The target was a protein of the uridine kinase family from Actinomycetes. Its binding site consisted of an exposed β-strand edge and the helices and loops around it.

Target sequence: MTVFDAVRQLRDASPDVTGRPRVIAIDGRGGAGKTTLAERLRKVEPNSAIVHTDDVAWNHAYFDWGDVLAENILQPLHRGKPVDFRPDAWVSHDRAGSITVPAGADFVWVEGTGIIREELGPWLDASVYMQGDPDEQERLLVARDGEPEFAPRGRL

Starting design, a 67-residue minibinder: MRRVLILIVPHPLTEEEVKRLAKLFDSIADSIDSIIVIGNVESESFRRYLERLERRGKVRIRLIPLR

The predicted pose of the binder on its target:
Amino acid sequence: MTVFDAVRQLRDASPDVTGRPRVIAIDGRGGAGKTTLAERLRKVEPNSAIVHTDDVAWNHAYFDWGDVLAENILQPLHRGKPVDFRPDAWVSHDRAGSITVPAGADFVWVEGTGIIREELGPWLDASVYMQGDPDEQERLLVARDGEPEFAPRGRL
Amino acid sequence: MRRVLILIVPHPLTEEEVKRLAKLFDSIADSIDSIIVIGNVESESFRRYLERLERRGKVRIRLIPLR
């Protein structure tokens, strides 16, 4: 059984909903393959969208991005509304565009680290937690905190 | 309404990882109905934790070993 097969089981285990998308969190540690899984699911589930929490958290230094996600994205989705949300940091840093979820989506995959928590639970129909490789997570911490003299690809 | 958490475990869990997962699951146990663990289920300490969690009667546990 693959991770993809595991998420198909998620569809069978989550309730059918009417008038709104099923909202499914894809959580896990950095480097666990969350984004890859979300993209595969978007390709095979017709009429679905992805929300990346990194887009919500971008330059959100002093406030928990969870409230921003809940109030501006998850709660509207729970009410069956589309999303067209431009975070304040995007405005202040002249980042173009917005976070969008079209009307009538069947699934929304919310991908990121730290989504599975009690206060967000009311807005999530199901969750996936991907336990990453500890060695891979260590490598990612080095890349985020500094610029190692070599990149993993640079010695081909 | 059922709230399901799927845990994907591609490699054997270390004891530190078991401890972190137990903290996470304890923090949300009142908010979920079932946990499905898929992948490596060899960790005895994790299986014992999951048995204790299930005995509390709030969460059903299913293990799907891969290999």
């Amino acid at each position: 059984m693959t991770v993809f097969d595991a998420v198909r089981q998620l569809r069978d285990a989550s309730p059918d909903v009417t008038g709104r998308p099923r909202v499914i969190a894809i959580d896990g540690r950095g480097g666990a393959g969350k984004t890859t899984l979300a993209e595969r699911l978007r390709k095979v589930e017709p009429n679905s969208a992805i929300v990346h929490t990194d887009d919500v958290a971008w330059n959100h230094a002093y406030f928990d991005w969870g409230d921003v996600l809940a109030e501006n994205i998850l709660q509207p989705l729970h009410r069956g509304k589309p999303v067209d949300f431009r975070p304040d940091a995007w405005v202040s840093h002249d980042r173009a565009g917005s976070i969008t979820v079209p009307a009538g989506a069947d699934f929304v995959w919310v991908e990121g680290t730290g989504i599975i928590r009690e206060e967000l639970g009311p807005w999530l129909d199901a969750s996936v937690y991907m336990q990453g490789d500890p060695d891979e997570q260590e490598r990612l911490l080095v890349a985020r905190d500094g610029e190692p003299e070599f990149a993993p690809r640079g010695r081909l | 309404m059922r709230r399901v958490l799927i845990l994907i475990v591609p490699h054997p869990l270390t004891e530190e990882e078991v401890k972190r997962l137990a903290k996470l699951f304890d923090s949300i146990a009142d908010s979920i109905d079932s946990i499905i663990v898929i992948g490596n289920v060899e960790s005895e300490s994790f299986r014992r934790y999951l048995e204790r969690l299930e005995r509390r009667g709030k969460v059903r546990i299913r293990l799907i070993p891969l290999r």

All structures and binding effects here were computed and would need confirming by experiment.

In the starting model, the binder's first strand paired with the target's, with backbone hydrogen bonds from binder Val4, Ile6 and Ile8 to target Ser127, Tyr129 and Gln131. The binder's first helix lay over target Ile116, Tyr129 and Gln131. Each trial mutated the incumbent, the best design up to that point, and was compared with it.

## Trial 1: L5N, I8V, E17L

The L5N, I8V, E17L variant was predicted to bind far more weakly than the incumbent. It could not be placed reliably, so its contacts were unknown. Previously, binder Leu5 had rested on target Ile116, binder Ile8 had met target Val3 and Met130, and binder Glu17 had hydrogen-bonded to target Gln131. Reduced nonpolar contact and loss of that bond were both plausible causes.

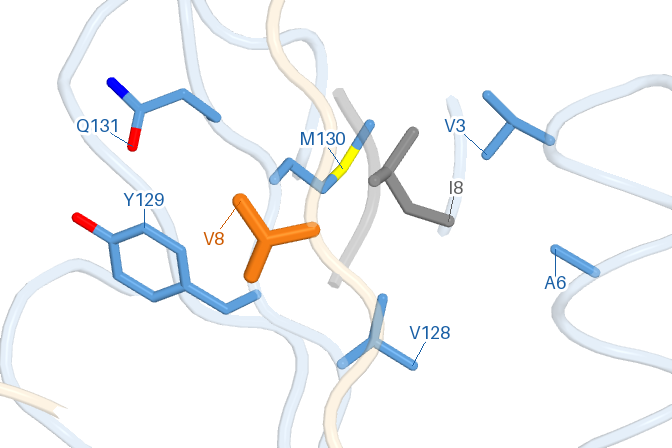
I8V, laid onto the earlier pose near target Val3 and Met130, with the old side chain gray, the new one orange and target residues blue. In every panel, a dashed line is a polar contact in that particular model; the text goes by what most predictions agree on, which may be fewer bonds.

## Trial 2: I8L

With I8L, predicted binding improved, and the variant became the incumbent. Leucine kept this strand position's backbone bonds and its contacts with target Val3 and Met130, while reaching target Val128 and adding a backbone hydrogen bond to target Gln137. Moving the side-chain branch one carbon outward probably fitted this hydrophobic patch better.

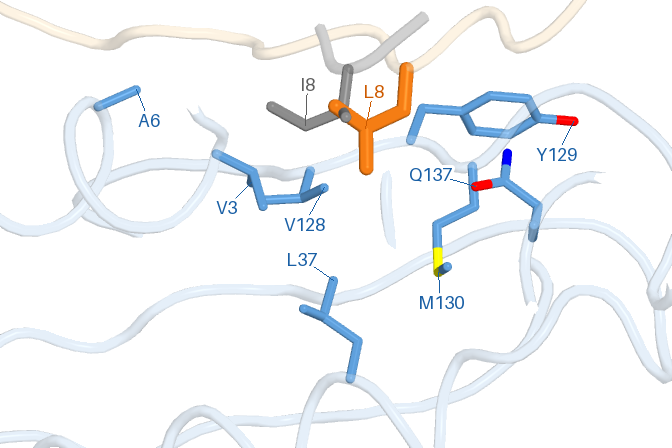
I8L among target Val3, Val128, Met130 and Gln137.

## Trial 3: L8I, S31Y, E42D

For modelled binding, L8I, S31Y and E42D together were strongly detrimental. Restoring isoleucine removed the bond to target Gln137, and nearby binder His11 lost its bond to target Glu136. Binder Tyr31, in the helix, leaned on target Glu118, which serine had only grazed, while loop position 42 stayed off the interface. The reversal likely contributed, though its share was not isolated.

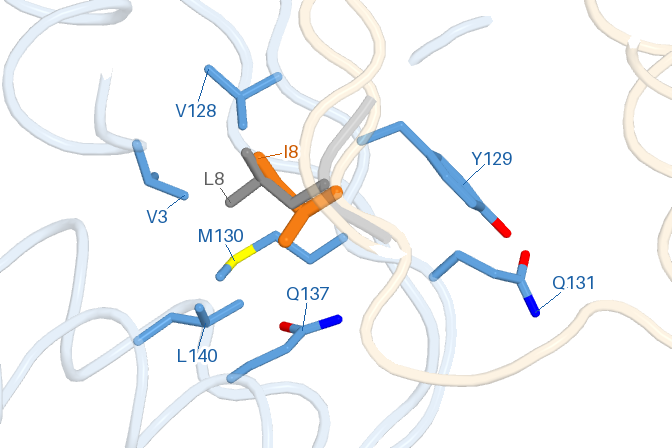
L8I beside target Val3, Val128, Met130 and Gln137.

## Trial 4: R3K, P10S, L66V

The R3K, P10S, L66V variant was expected to bind more strongly, and all three mutations joined I8L in the incumbent. In the loop after the first strand, binder Ser10 made a backbone hydrogen bond with target Gln131, plausibly because serine has the amide hydrogen that proline lacks. Binder Lys3 bonded to the backbone of target Gly121, as arginine had, and also to that of Leu124. Binder Val66 settled against target Leu140, whereas leucine had only brushed target Arg144. No single mutation could be credited.

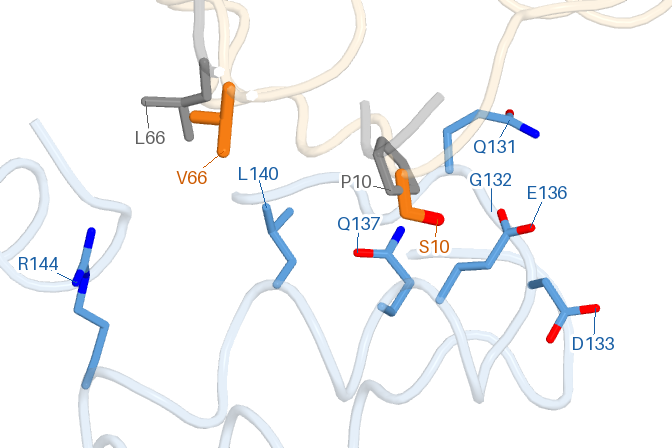
P10S and L66V near target Gln131, Glu136, Gln137 and Leu140.

## Trial 5: R20E

With R20E, computed binding held about steady, and the mutation was not kept. Binder Arg20, in the helix, had sat near the similarly charged target Arg29, and glutamate formed a salt bridge there instead. The cost of drawing charged groups away from water may have offset the attraction.

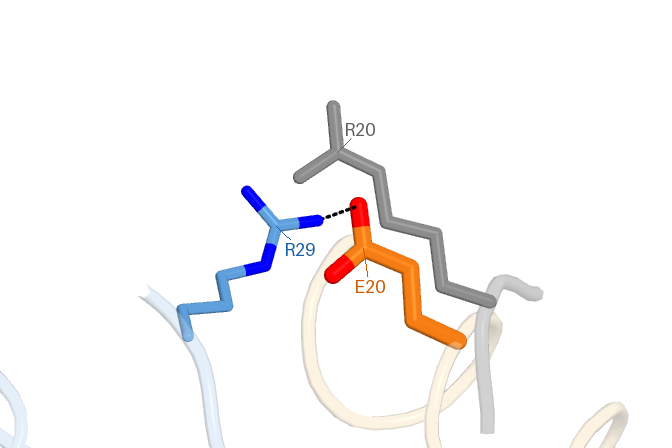
R20E opposite target Arg29.

## Trial 6: S10R

For binding to the target, S10R was predicted to be detrimental. Binder Ser10 had bonded to the backbone of target Gln131 and nestled against target Glu136 and Gln137. Arginine gave up these contacts, only skimming the surface, and the binder shifted. The long side chain apparently fitted this loop position poorly.

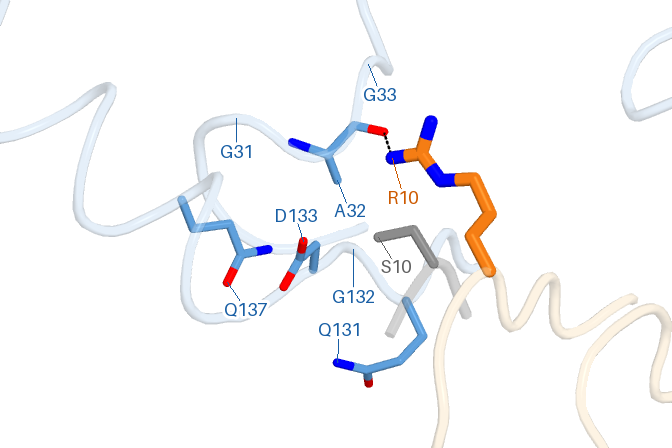
S10R near target Ala32, Gln131 and Gly132.

## Trial 7: L8A, V9S, E17S

The L8A, V9S, E17S variant was predicted to show much weaker binding. Binder Ala8 lost leucine's backbone bonds and its hold on target Val3, Val128 and Met130, and binder Ser17 lacked glutamate's bond to target Gln131. Position 9 remained marginal. The binder shifted, suggesting that the shorter side chains had loosened this end of the strand pairing.

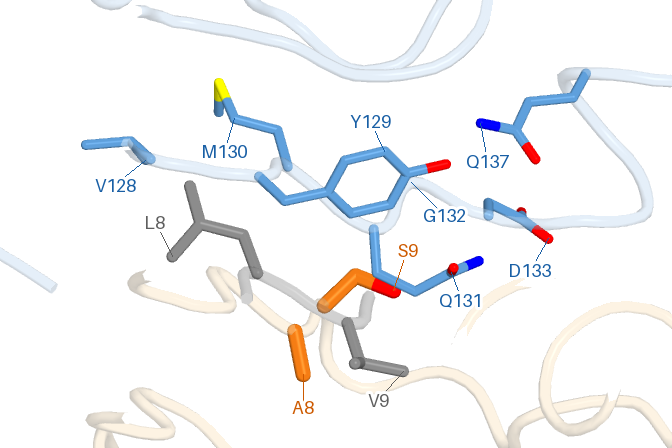
L8A and V9S alongside target Val128, Met130 and Gln131.

## Trial 8: K3L, S10K, E17H

With K3L, S10K and E17H, predicted binding weakened sharply, and no dependable binding geometry emerged. Each replaced binder residue had made hydrogen bonds: Lys3 to target Gly121 and Leu124, and Ser10 and Glu17 to target Gln131. Leucine's side chain cannot donate such bonds, and lysine at position 10 may have shared arginine's poor fit, but the effects could not be separated.

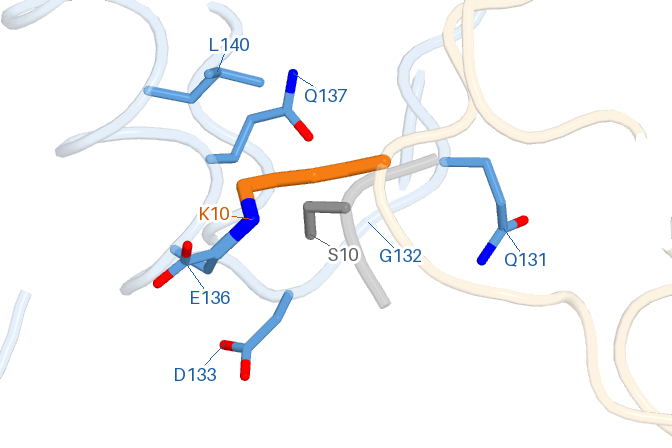
S10K near target Gln131, Glu136 and Gln137.

## Trial 9: M1I, L7F, L13I

For computed binding, the combination of M1I, L7F and L13I was highly unfavorable. Binder Phe7 kept leucine's contact with target Tyr129 and extended to target Gln131, which binder loop position 13 no longer reached. Position 1 remained free, and binder Leu5 left target Ile116. The larger ring may have disturbed the strand's seating, though it was not tested alone.

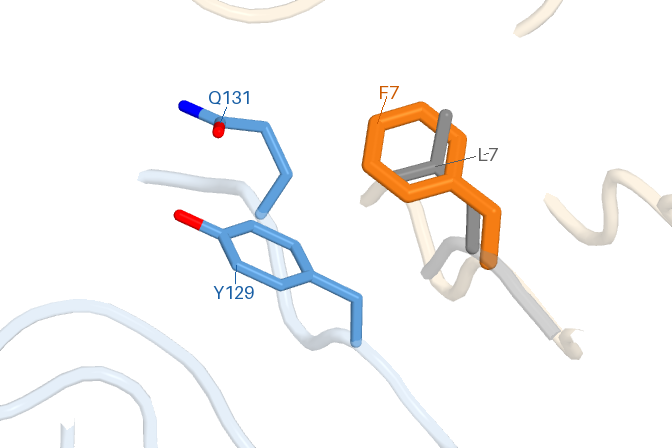
L7F beside target Tyr129 and Gln131.

## Trial 10: V4F, L7V, E17R

The V4F, L7V, E17R variant was expected to bind far less well than the incumbent. Binder Phe4 retained valine's contacts with target Leu10 and Ser127, but the shorter binder Val7 scarcely reached target Tyr129. Binder Arg17 lay against target Gln131 without glutamate's hydrogen bond. Either loss, or the added bulk at position 4, could have mattered.

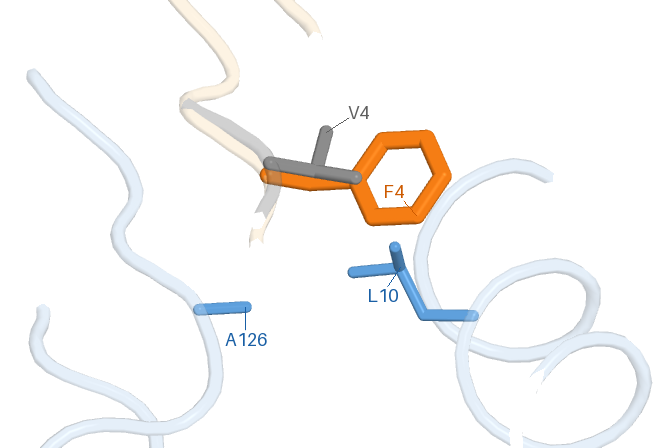
V4F near target Leu10 and Ala126.

## Trial 11: L5M, L24F, R62K

With L5M, L24F and R62K, modelled binding fell steeply. Binder Met5 still met target Ile116, and binder Phe24, in the helix, now touched that residue as well as target Tyr129. Position 62, in the third strand, lost a faint contact with target Met1. The binder moved and its Leu8 parted from target Val3, possibly because of crowding around target Ile116.

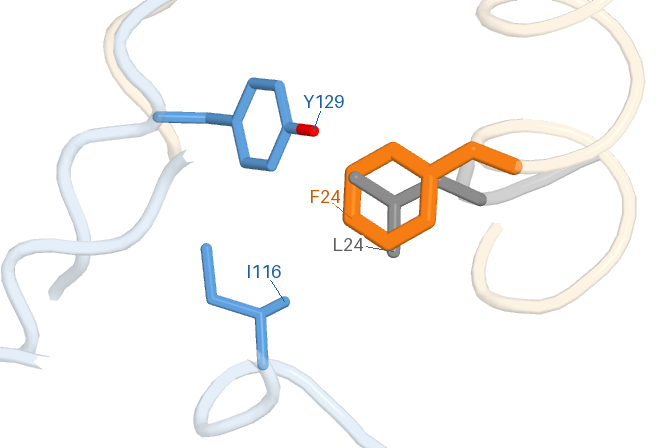
L24F beside target Ile116 and Tyr129.

## Trial 12: L21H

For target binding, L21H was predicted to be severely detrimental. Histidine kept this helix position's contacts with target Tyr129 and Gln131 and even hydrogen-bonded to the latter. However, the binder shifted, separating its Val4, Ile6 and Leu8 from target Leu10, Ala6 and Val3, respectively. A flat, polar ring seemed a poor substitute for leucine despite the added bond.

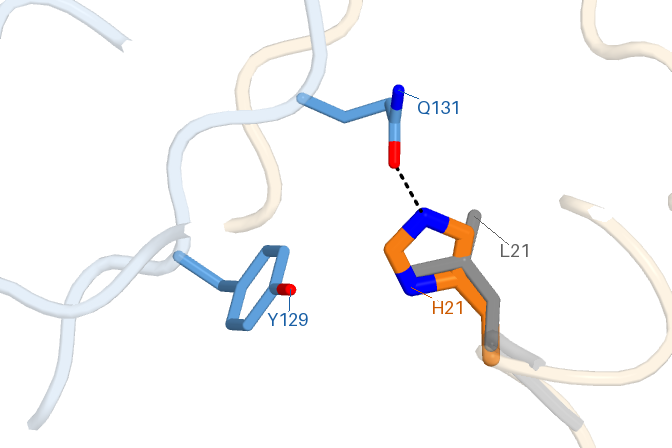
L21H next to target Tyr129 and Gln131.

## Trial 13: I28Q

The I28Q variant was predicted to bind about as well as the incumbent, which stayed in place. Binder Ile28, late in the helix, had touched target Ile116 and Arg117, and glutamine kept only the former. Its methylene groups may have supplied enough nonpolar surface for this position.

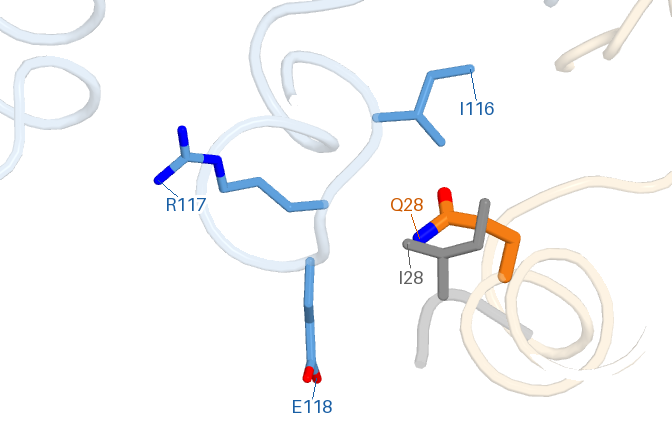
I28Q near target Ile116, Arg117 and Glu118.

## Trial 14: M1Q

With M1Q, expected binding was essentially unchanged, and methionine was retained. Neither residue made lasting contact with the target from the binder's N-terminus, which probably explained why the added polarity mattered little.

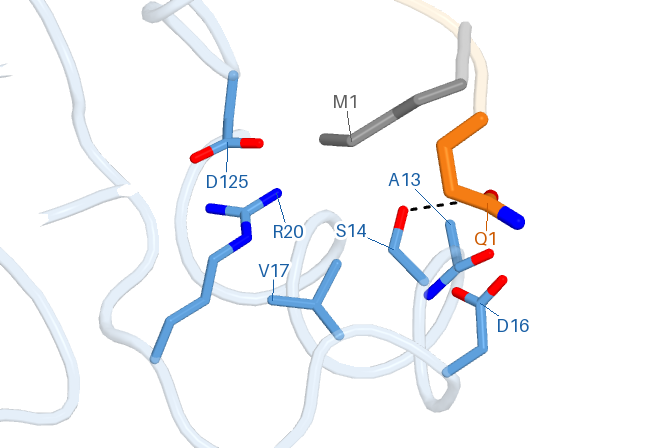
M1Q with target Ala13, Ser14 and Asp125.

## Trial 15: K3R

For predicted binding, K3R was roughly neutral, so lysine stayed. Arginine sat loosely by the target stretch from Gly121 to Asp125, without lysine's hydrogen bonds to the backbone there. This suggested that those bonds were dispensable and that the gain in trial 4 owed more to P10S, L66V or both.

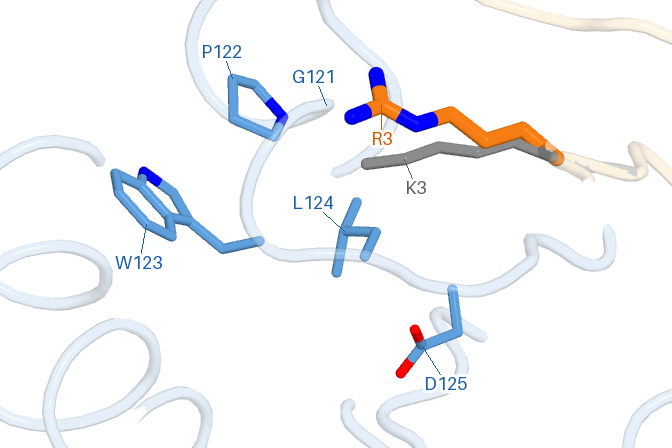
K3R beside target Gly121, Pro122, Leu124 and Asp125.

## Trial 16: K3A

The K3A variant was computed to bind much more weakly than the incumbent. Alanine lost the bonds to target Gly121 and Leu124 and only grazed target Asp125. The binder shifted, and its first strand changed partners along the target's N-terminal helix. Since arginine had been tolerated without those bonds, side-chain length or positive charge was the likelier requirement.

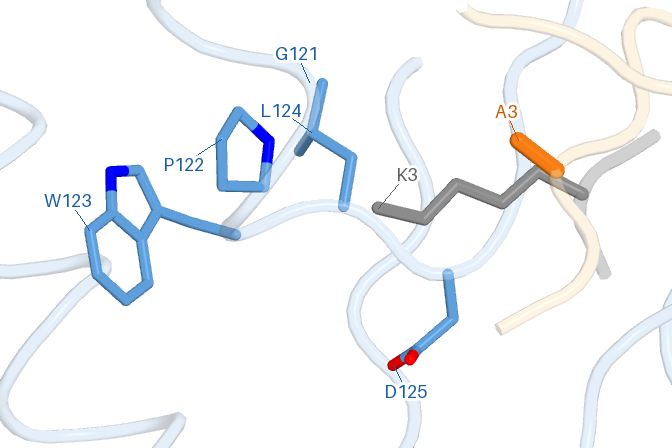
K3A beside target Gly121, Leu124 and Asp125.

## The best design and what the predictions favored

The best design came from trial 4 and carried R3K, I8L, P10S and L66V. It was predicted to bind far better than the starting design, and its interface was modelled with confidence.

Final sequence: MRKVLILLVSHPLTEEEVKRLAKLFDSIADSIDSIIVIGNVESESFRRYLERLERRGKVRIRLIPVR

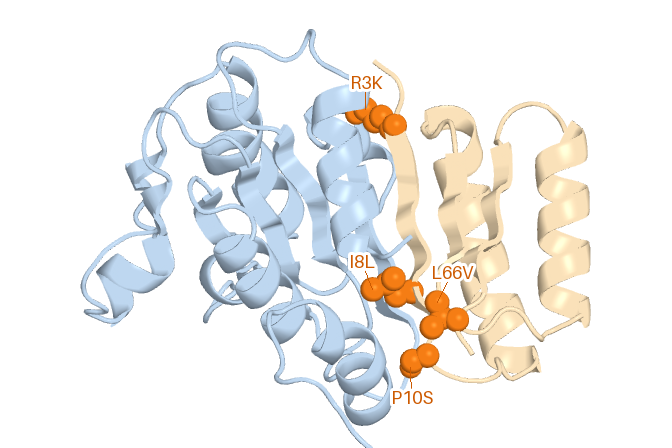
The final complex, with the target pale blue, the binder pale orange and the side chains changed from the start as orange spheres.

The predictions favored a binder strand paired with target Ser127 through Gln131, with aliphatic side chains on both faces. Binder Val4, Ile6 and Leu8 covered target Val3, Ala6, Leu10, Val128 and Met130, and leucine outperformed isoleucine at position 8. On the other face, binder Leu5 and Leu7 joined helix residues Leu21 and Leu24 over target Ile116 and Tyr129. Binder Glu17 hydrogen-bonded to target Gln131, although it was never mutated alone.

At the strand's ends, the models preferred a long, positive side chain at binder position 3 and a small serine at position 10, which arrived together with Val66 against target Leu140. They disfavored alanine at position 3, arginine at 10 and histidine at 21. Phenylalanine at 4, 7 or 24 appeared only in combinations that fared badly, so it remained suspect. A new salt bridge or hydrogen bond did not ensure a predicted gain, and mutations that shifted the binder on the target were consistently disfavored.